Fitting a minibinder to an adenylyltransferase

This site on a Eubacteriales adenylyltransferase poses a mixed chemical problem. Aromatic and aliphatic side chains lie among acidic and basic ones, so a binder must cover greasy surface while accommodating charges of both signs.

Target sequence: MRNTQEMMDLILNIAKEDARIRAVYLSGSRVDPDATQDKYSDFDIVYIVNEIQSFTKDDHWLDQFGDRLIMQKSVDWYSHQYDYNSNEDFIYLMQFLDGNRIDLTLVDIENVKRRINDKEPRIILLDKDGIDGLHNIEVKDYYYIQKPSKEEFRDCCNEFWWLNTNIAKGLCREELMYVKFFMEHYQMDMFLKMLNWKIGIEYDFSVSTGKCYKYFKRYLSDSDMDRFTNLFPNGEYKEIWDKLLKICEFFHELAITVSTHFNFEYSKEEAENVIEYLKRMQMMA

Starting binder, with 67 residues in four helices: RFKFLKPRIRRALEKGELDEMVERLAELYRDGIIDFWDFKEAYDYIKRRTDDPDVKRALKRVYREIR

All structures and binding outcomes here are computed, not measured. Each trial edits the reference, meaning the best design so far.

Problem: Suppose R10H and R24H are introduced. What happens to binding?

Solution: Probably little change. In helix 1, His10 touches target Arg115 and Asp118 but loses arginine's salt bridges to Asp118 and Glu120. Relief of repulsion from Arg115 may compensate, as may a new hydrogen bond from binder Tyr45 to Glu120. Position 24 only grazes the target either way.

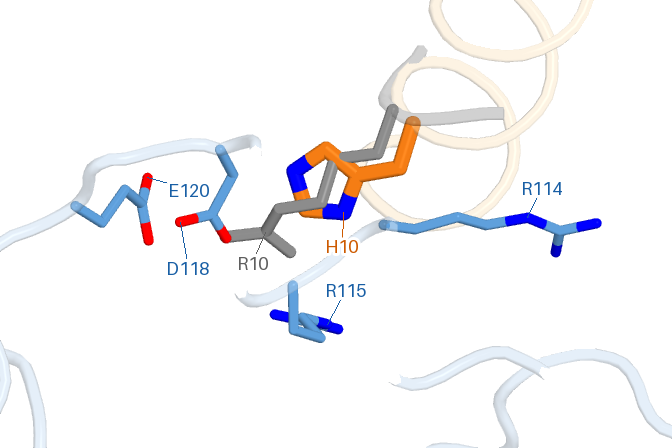
R10H near target Arg114, Arg115, Asp118 and Glu120, with the old side chain gray, the new orange and target residues blue. These views use one predicted model apiece and draw its polar contacts as dashes; the text follows the consensus of the predictions, so the two can differ.

Problem: True or false: with F4S and F36M, the binder falls short of the reference.

Solution: True; predicted binding is far weaker, with no reliable pose. Binder Phe4 nestles among target Gln72, Lys73, Ser74, Trp77, Ile91 and Leu93, while Phe36 lies against target His185, Tyr186 and Asp189. Tiny serine and flexible methionine probably cannot replace both rings.

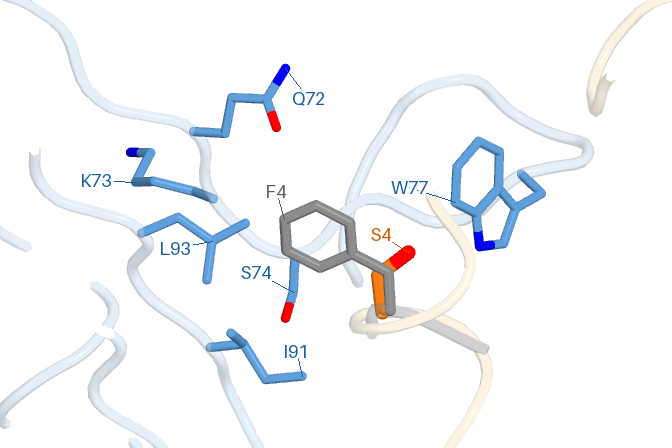
F4S overlaid on the earlier pose, near target Trp77, Ile91 and Leu93.

Problem: Does the R1P, R8V variant represent an improvement?

Solution: Yes, a predicted improvement, and it becomes the reference. Pro1 keeps arginine's contact with target Trp77, whereas Val8 gives that contact up and brushes Glu88. Binder Phe4, Leu28 and Ile33 gain contacts with target Tyr78, Tyr82 and Gln81, respectively. Smaller, uncharged side chains may let this aromatic region settle better.

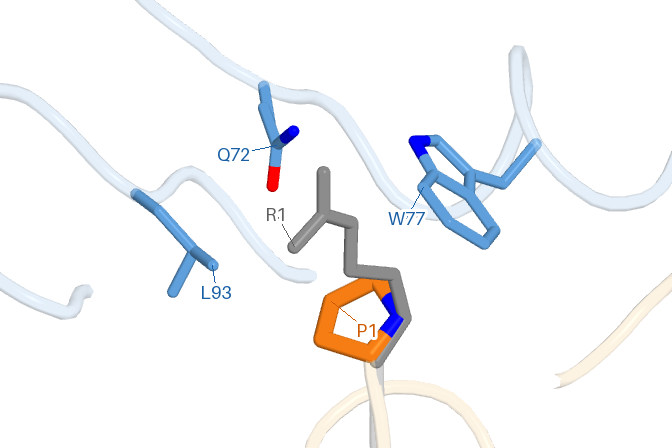
R1P beside target Gln72, Trp77 and Leu93.

Problem: Do Y45A and R64Y do anything to binding?

Solution: Yes, they are predicted to weaken it. Alanine loses Tyr45's faint contact with target Asp118 and Glu120, and position 64 shifts from grazing target Asp155 to grazing Glu159. Such marginal contacts explain little, though removing a positive charge near acids could matter.

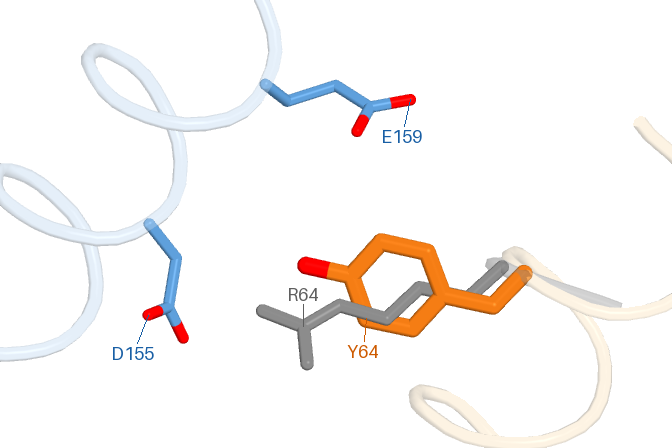
R64Y near target Asp155 and Glu159.

Problem: Would the binder bind better or worse after L5K and R11H?

Solution: Far worse, the model predicts, and no dependable pose emerges. In the reference, binder Leu5 rests on target Tyr78, while Arg11 pairs with target Glu88 and lies along Arg114. Lysine puts charge into a greasy contact, and short, mostly neutral histidine is unlikely to keep the salt bridge.

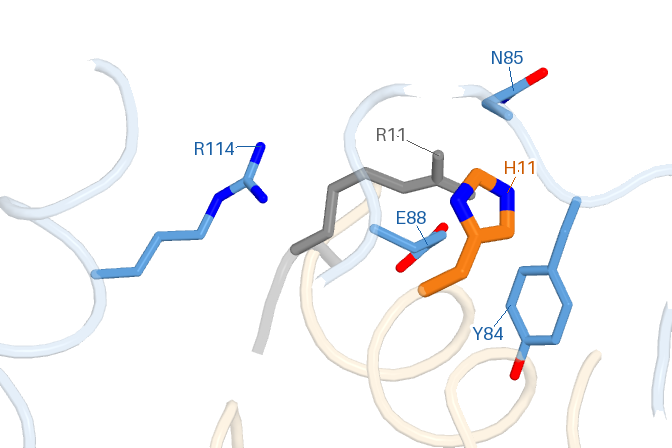
R11H overlaid on the earlier pose, near target Glu88 and Arg114.

Problem: Claim: the E20A, F36Y variant outperforms the reference. Agree or disagree?

Solution: Agree; it is predicted to bind better and becomes the reference. Tyr36, in helix 3, preserves the ring's packing against target His185, Tyr186 and Asp189, and adds a hydrogen bond to Asp189. That is the likelier cause, since position 20 makes no lasting contact, but neither edit is tested alone.

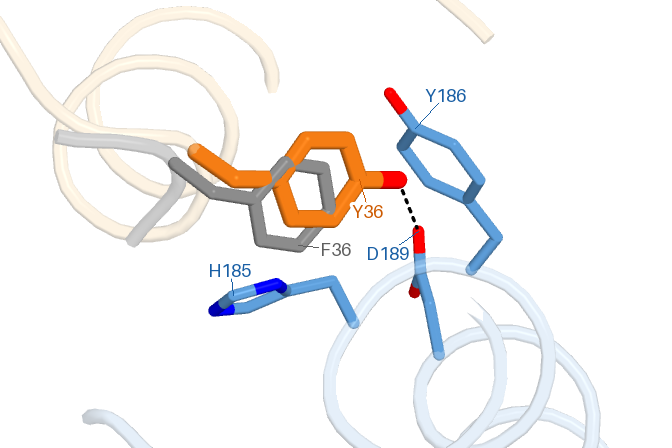
F36Y against target His185, Tyr186 and Asp189.

Problem: Suppose L13E and I33K are introduced. What happens to binding?

Solution: It probably weakens. Position 13 stays off the target, and Lys33, in a loop, still touches target Gln81. Despite some new contacts elsewhere, binder Tyr36 and Trp37 stop packing against target Asp189, and Phe4 leaves Tyr78. Charging two hydrophobic positions may disturb the binder's own packing.

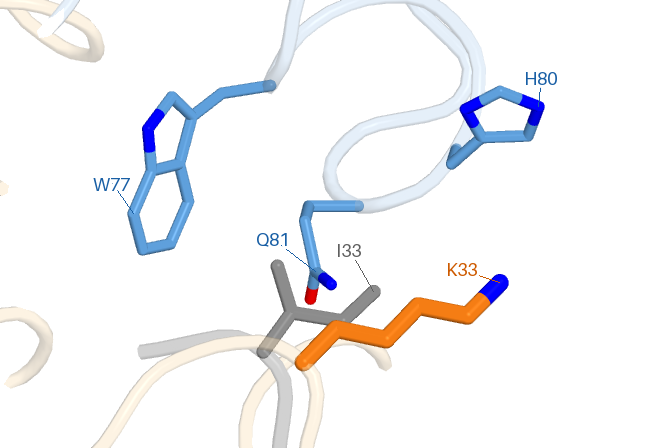
I33K near target Trp77, His80 and Gln81.

Problem: True or false: with P7E and R48V, the binder no longer matches the reference.

Solution: True; modelled binding is much weaker and the pose uncertain. Binder Pro7 sits against target Asp89 and Ile91, where glutamate could be repelled by the aspartate. Valine also cannot reproduce Arg48's hydrogen bonds to the target backbone at Tyr142 and Tyr144.

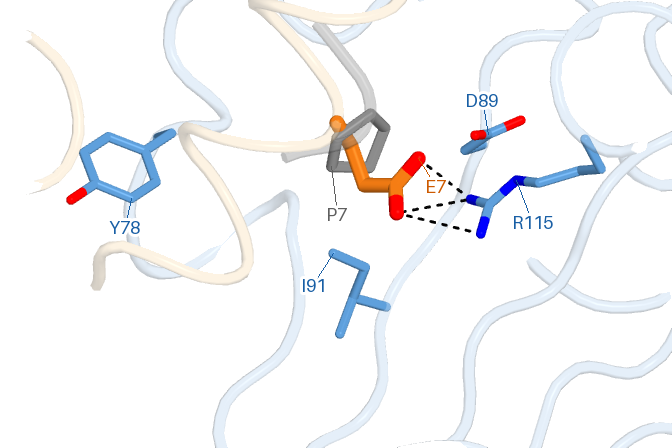
P7E near target Tyr78, Asp89, Ile91 and Arg115.

Problem: Is the E41R, R67Q variant an improvement?

Solution: No, a large predicted regression. Binder Glu41 lightly touches target Lys211, so arginine there brings like charges together. At the C-terminus, Gln67 still touches target Tyr186 but trades Arg67's salt bridge with Glu159 for a hydrogen bond. Both edits plausibly spoil charge matching, and binder Tyr36 and Trp37 lose their packing on target Asp189.

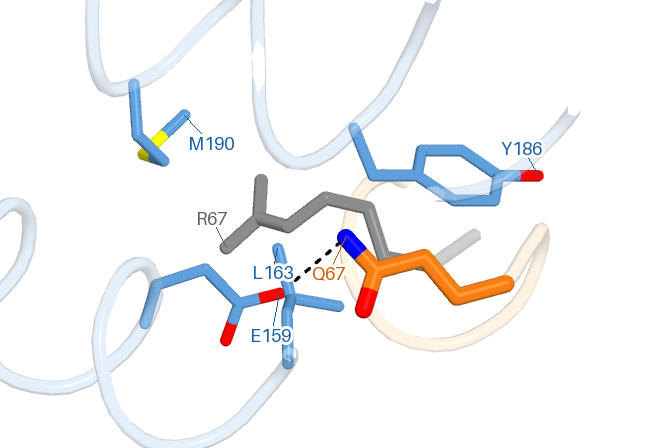
R67Q near target Glu159, Leu163, Tyr186 and Met190.

Problem: Do P7R and E14Q affect binding at all?

Solution: Yes, they sharply weaken it in the prediction, leaving no trustworthy pose. Gln14 removes a negative charge beside target Arg114. Arginine at binder position 7 could complement target Asp89, yet this pair fails too, suggesting that proline's compact shape may matter more than charge.

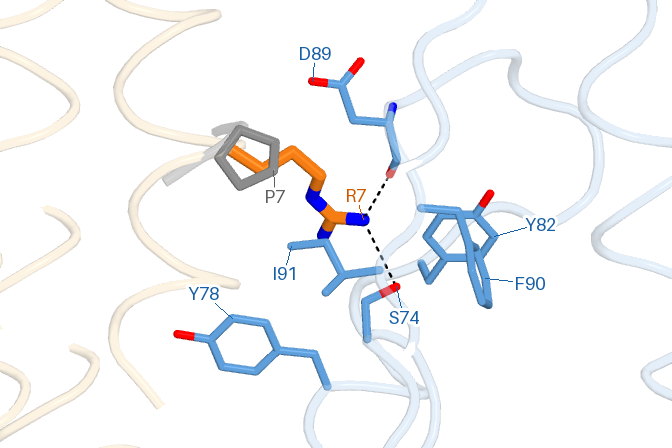
P7R near target Tyr78, Asp89 and Ile91.

Problem: Is binding better or worse after E14D and Y63H?

Solution: Much worse, by prediction. Asp14 still touches target Arg114. In helix 4, however, His63 loses tyrosine's hydrogen bond to target Asp189 and only skims Met190. The shorter ring probably cannot reach the acid, though the shortening at position 14 may contribute.

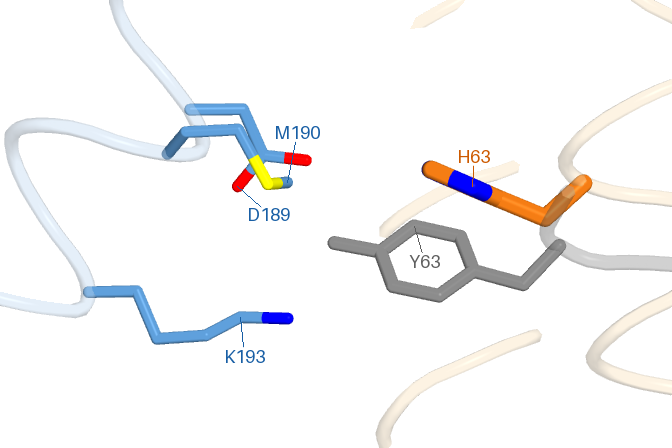
Y63H near target Asp189, Met190 and Lys193.

Problem: Claim: P7V with I66M makes a better binder. Agree or disagree?

Solution: Disagree; predicted binding drops steeply, with no convincing pose. Binder Ile66 bonds to target Tyr186 through its backbone, which methionine could also do. Suspicion therefore falls on losing Pro7's fit against target Asp89 and Ile91, although each replacement of this proline comes with a second edit.

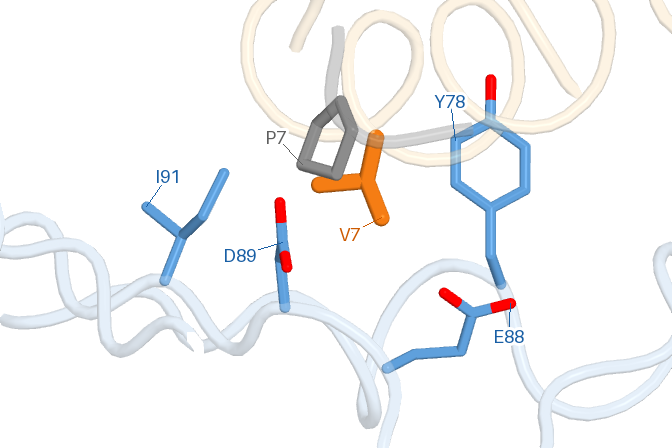
P7V near target Tyr78, Glu88, Asp89 and Ile91.

Problem: Suppose Y29F and E41Q are introduced. What follows for binding?

Solution: It likely weakens. Without its hydroxyl, binder residue 29 in helix 2 loses a hydrogen bond to target Tyr186 and leans on Phe181 instead. Gln41 touches target Cys212 but offers Lys211 no opposite charge. Either polar loss could be responsible.

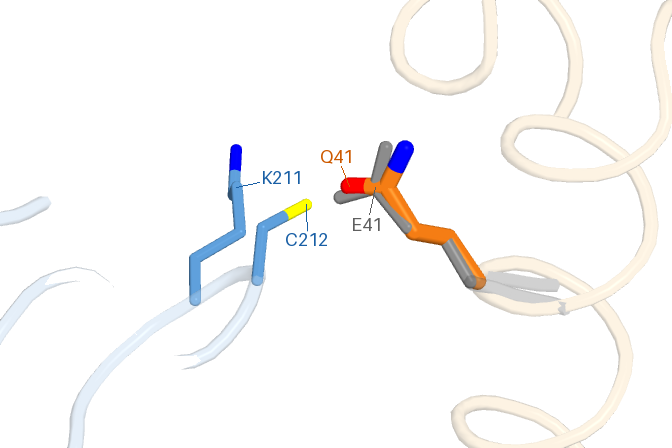
E41Q beside target Lys211 and Cys212.

Problem: True or false: with F4Y and R10Q, the binder trails the reference.

Solution: True, it is predicted to bind less well. Tyr4 gains a hydrogen bond to target Gln72 but loses contact with Lys73 and Tyr78. Gln10 replaces salt bridges to target Asp118 and Glu120 with a hydrogen bond to Asp118. Because the His10 variant loses those bridges without evident cost, the added hydroxyl at position 4 is the stronger suspect.

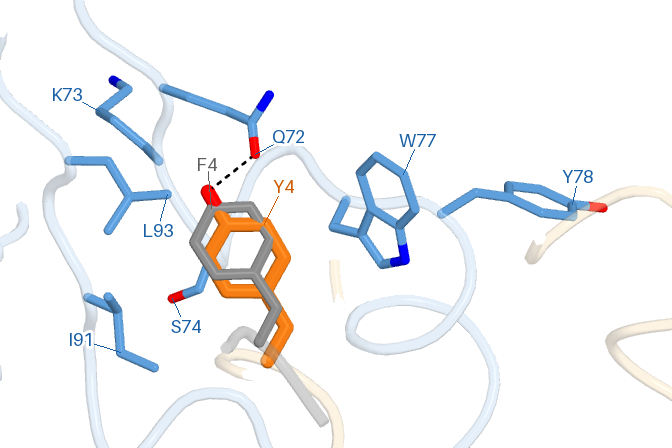
F4Y among target Gln72, Trp77, Tyr78, Ile91 and Leu93.

Problem: Does the A58T, I66V variant improve on the reference?

Solution: Yes, it is a predicted improvement and the new reference. Both edits lie in helix 4. Position 58 has no sustained target contact before or after, and Val66 keeps the backbone hydrogen bond to target Tyr186. The contacts do not explain the gain.

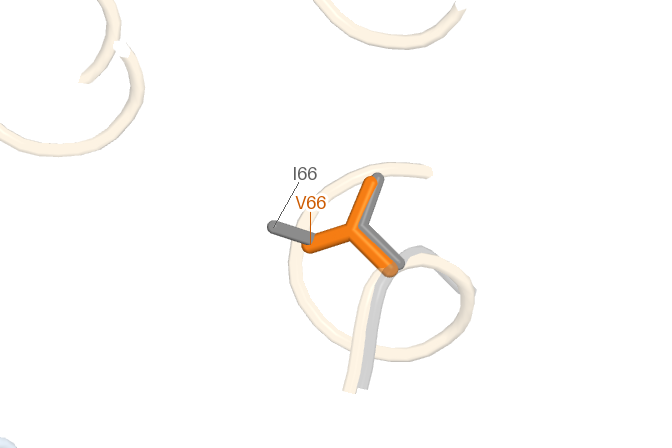
I66V, with no target residue close enough to be drawn.

Problem: Do W37F and A42G change binding?

Solution: Yes, they are expected to weaken it greatly. Binder Trp37 spans target His185 and Asp189, whereas the smaller phenylalanine reaches only His185. Position 42 stays off the target, but glycine may loosen helix 3.

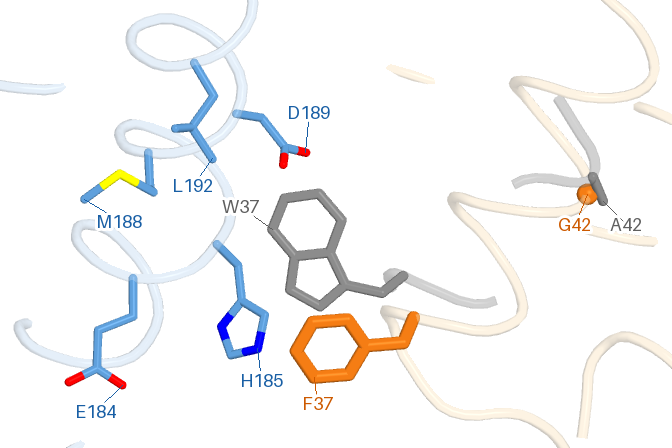
W37F and A42G, with target Glu184, His185, Met188, Asp189 and Leu192.

The best design overall carries R1P, R8V, E20A, F36Y, A58T and I66V, and is predicted to bind far better than the start.

Final sequence: PFKFLKPVIRRALEKGELDAMVERLAELYRDGIIDYWDFKEAYDYIKRRTDDPDVKRTLKRVYREVR

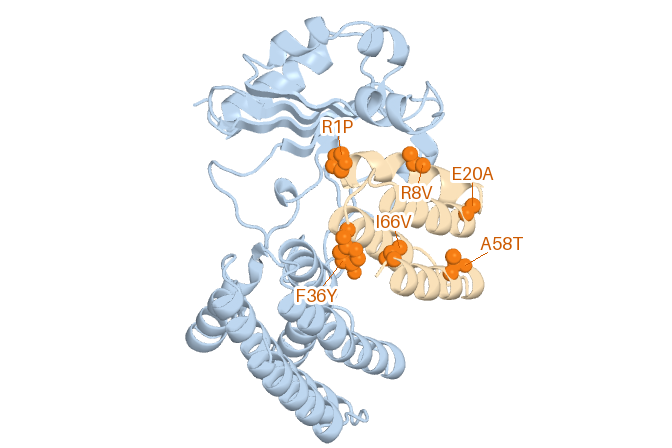
The final complex, with the target pale blue, the binder pale orange and side chains that differ from the start as orange spheres.

Since edits come in pairs, individual preferences remain inferences. The predictions favor two packing anchors. In helix 1, Phe4 and Pro7 supply a nonpolar ring and a compact neighbor for the surface around target Trp77 and Ile91, with uncharged residues at binder positions 1, 5 and 8. In helix 3, large aromatic Tyr36 and Trp37 cover target His185 and Asp189. Hydroxyls on binder Tyr36 and Tyr63 engage Asp189, and that of Tyr29 engages target Tyr186.

Around these anchors, the predictions favor matched charges: binder Arg11 and Arg67 facing target Glu88 and Glu159, and binder Glu14 and Glu41 near target Arg114 and Lys211. They disfavor replacing Pro7, making position 4 polar, shrinking the interface aromatics, charging hydrophobic positions and placing like charge beside target Lys211.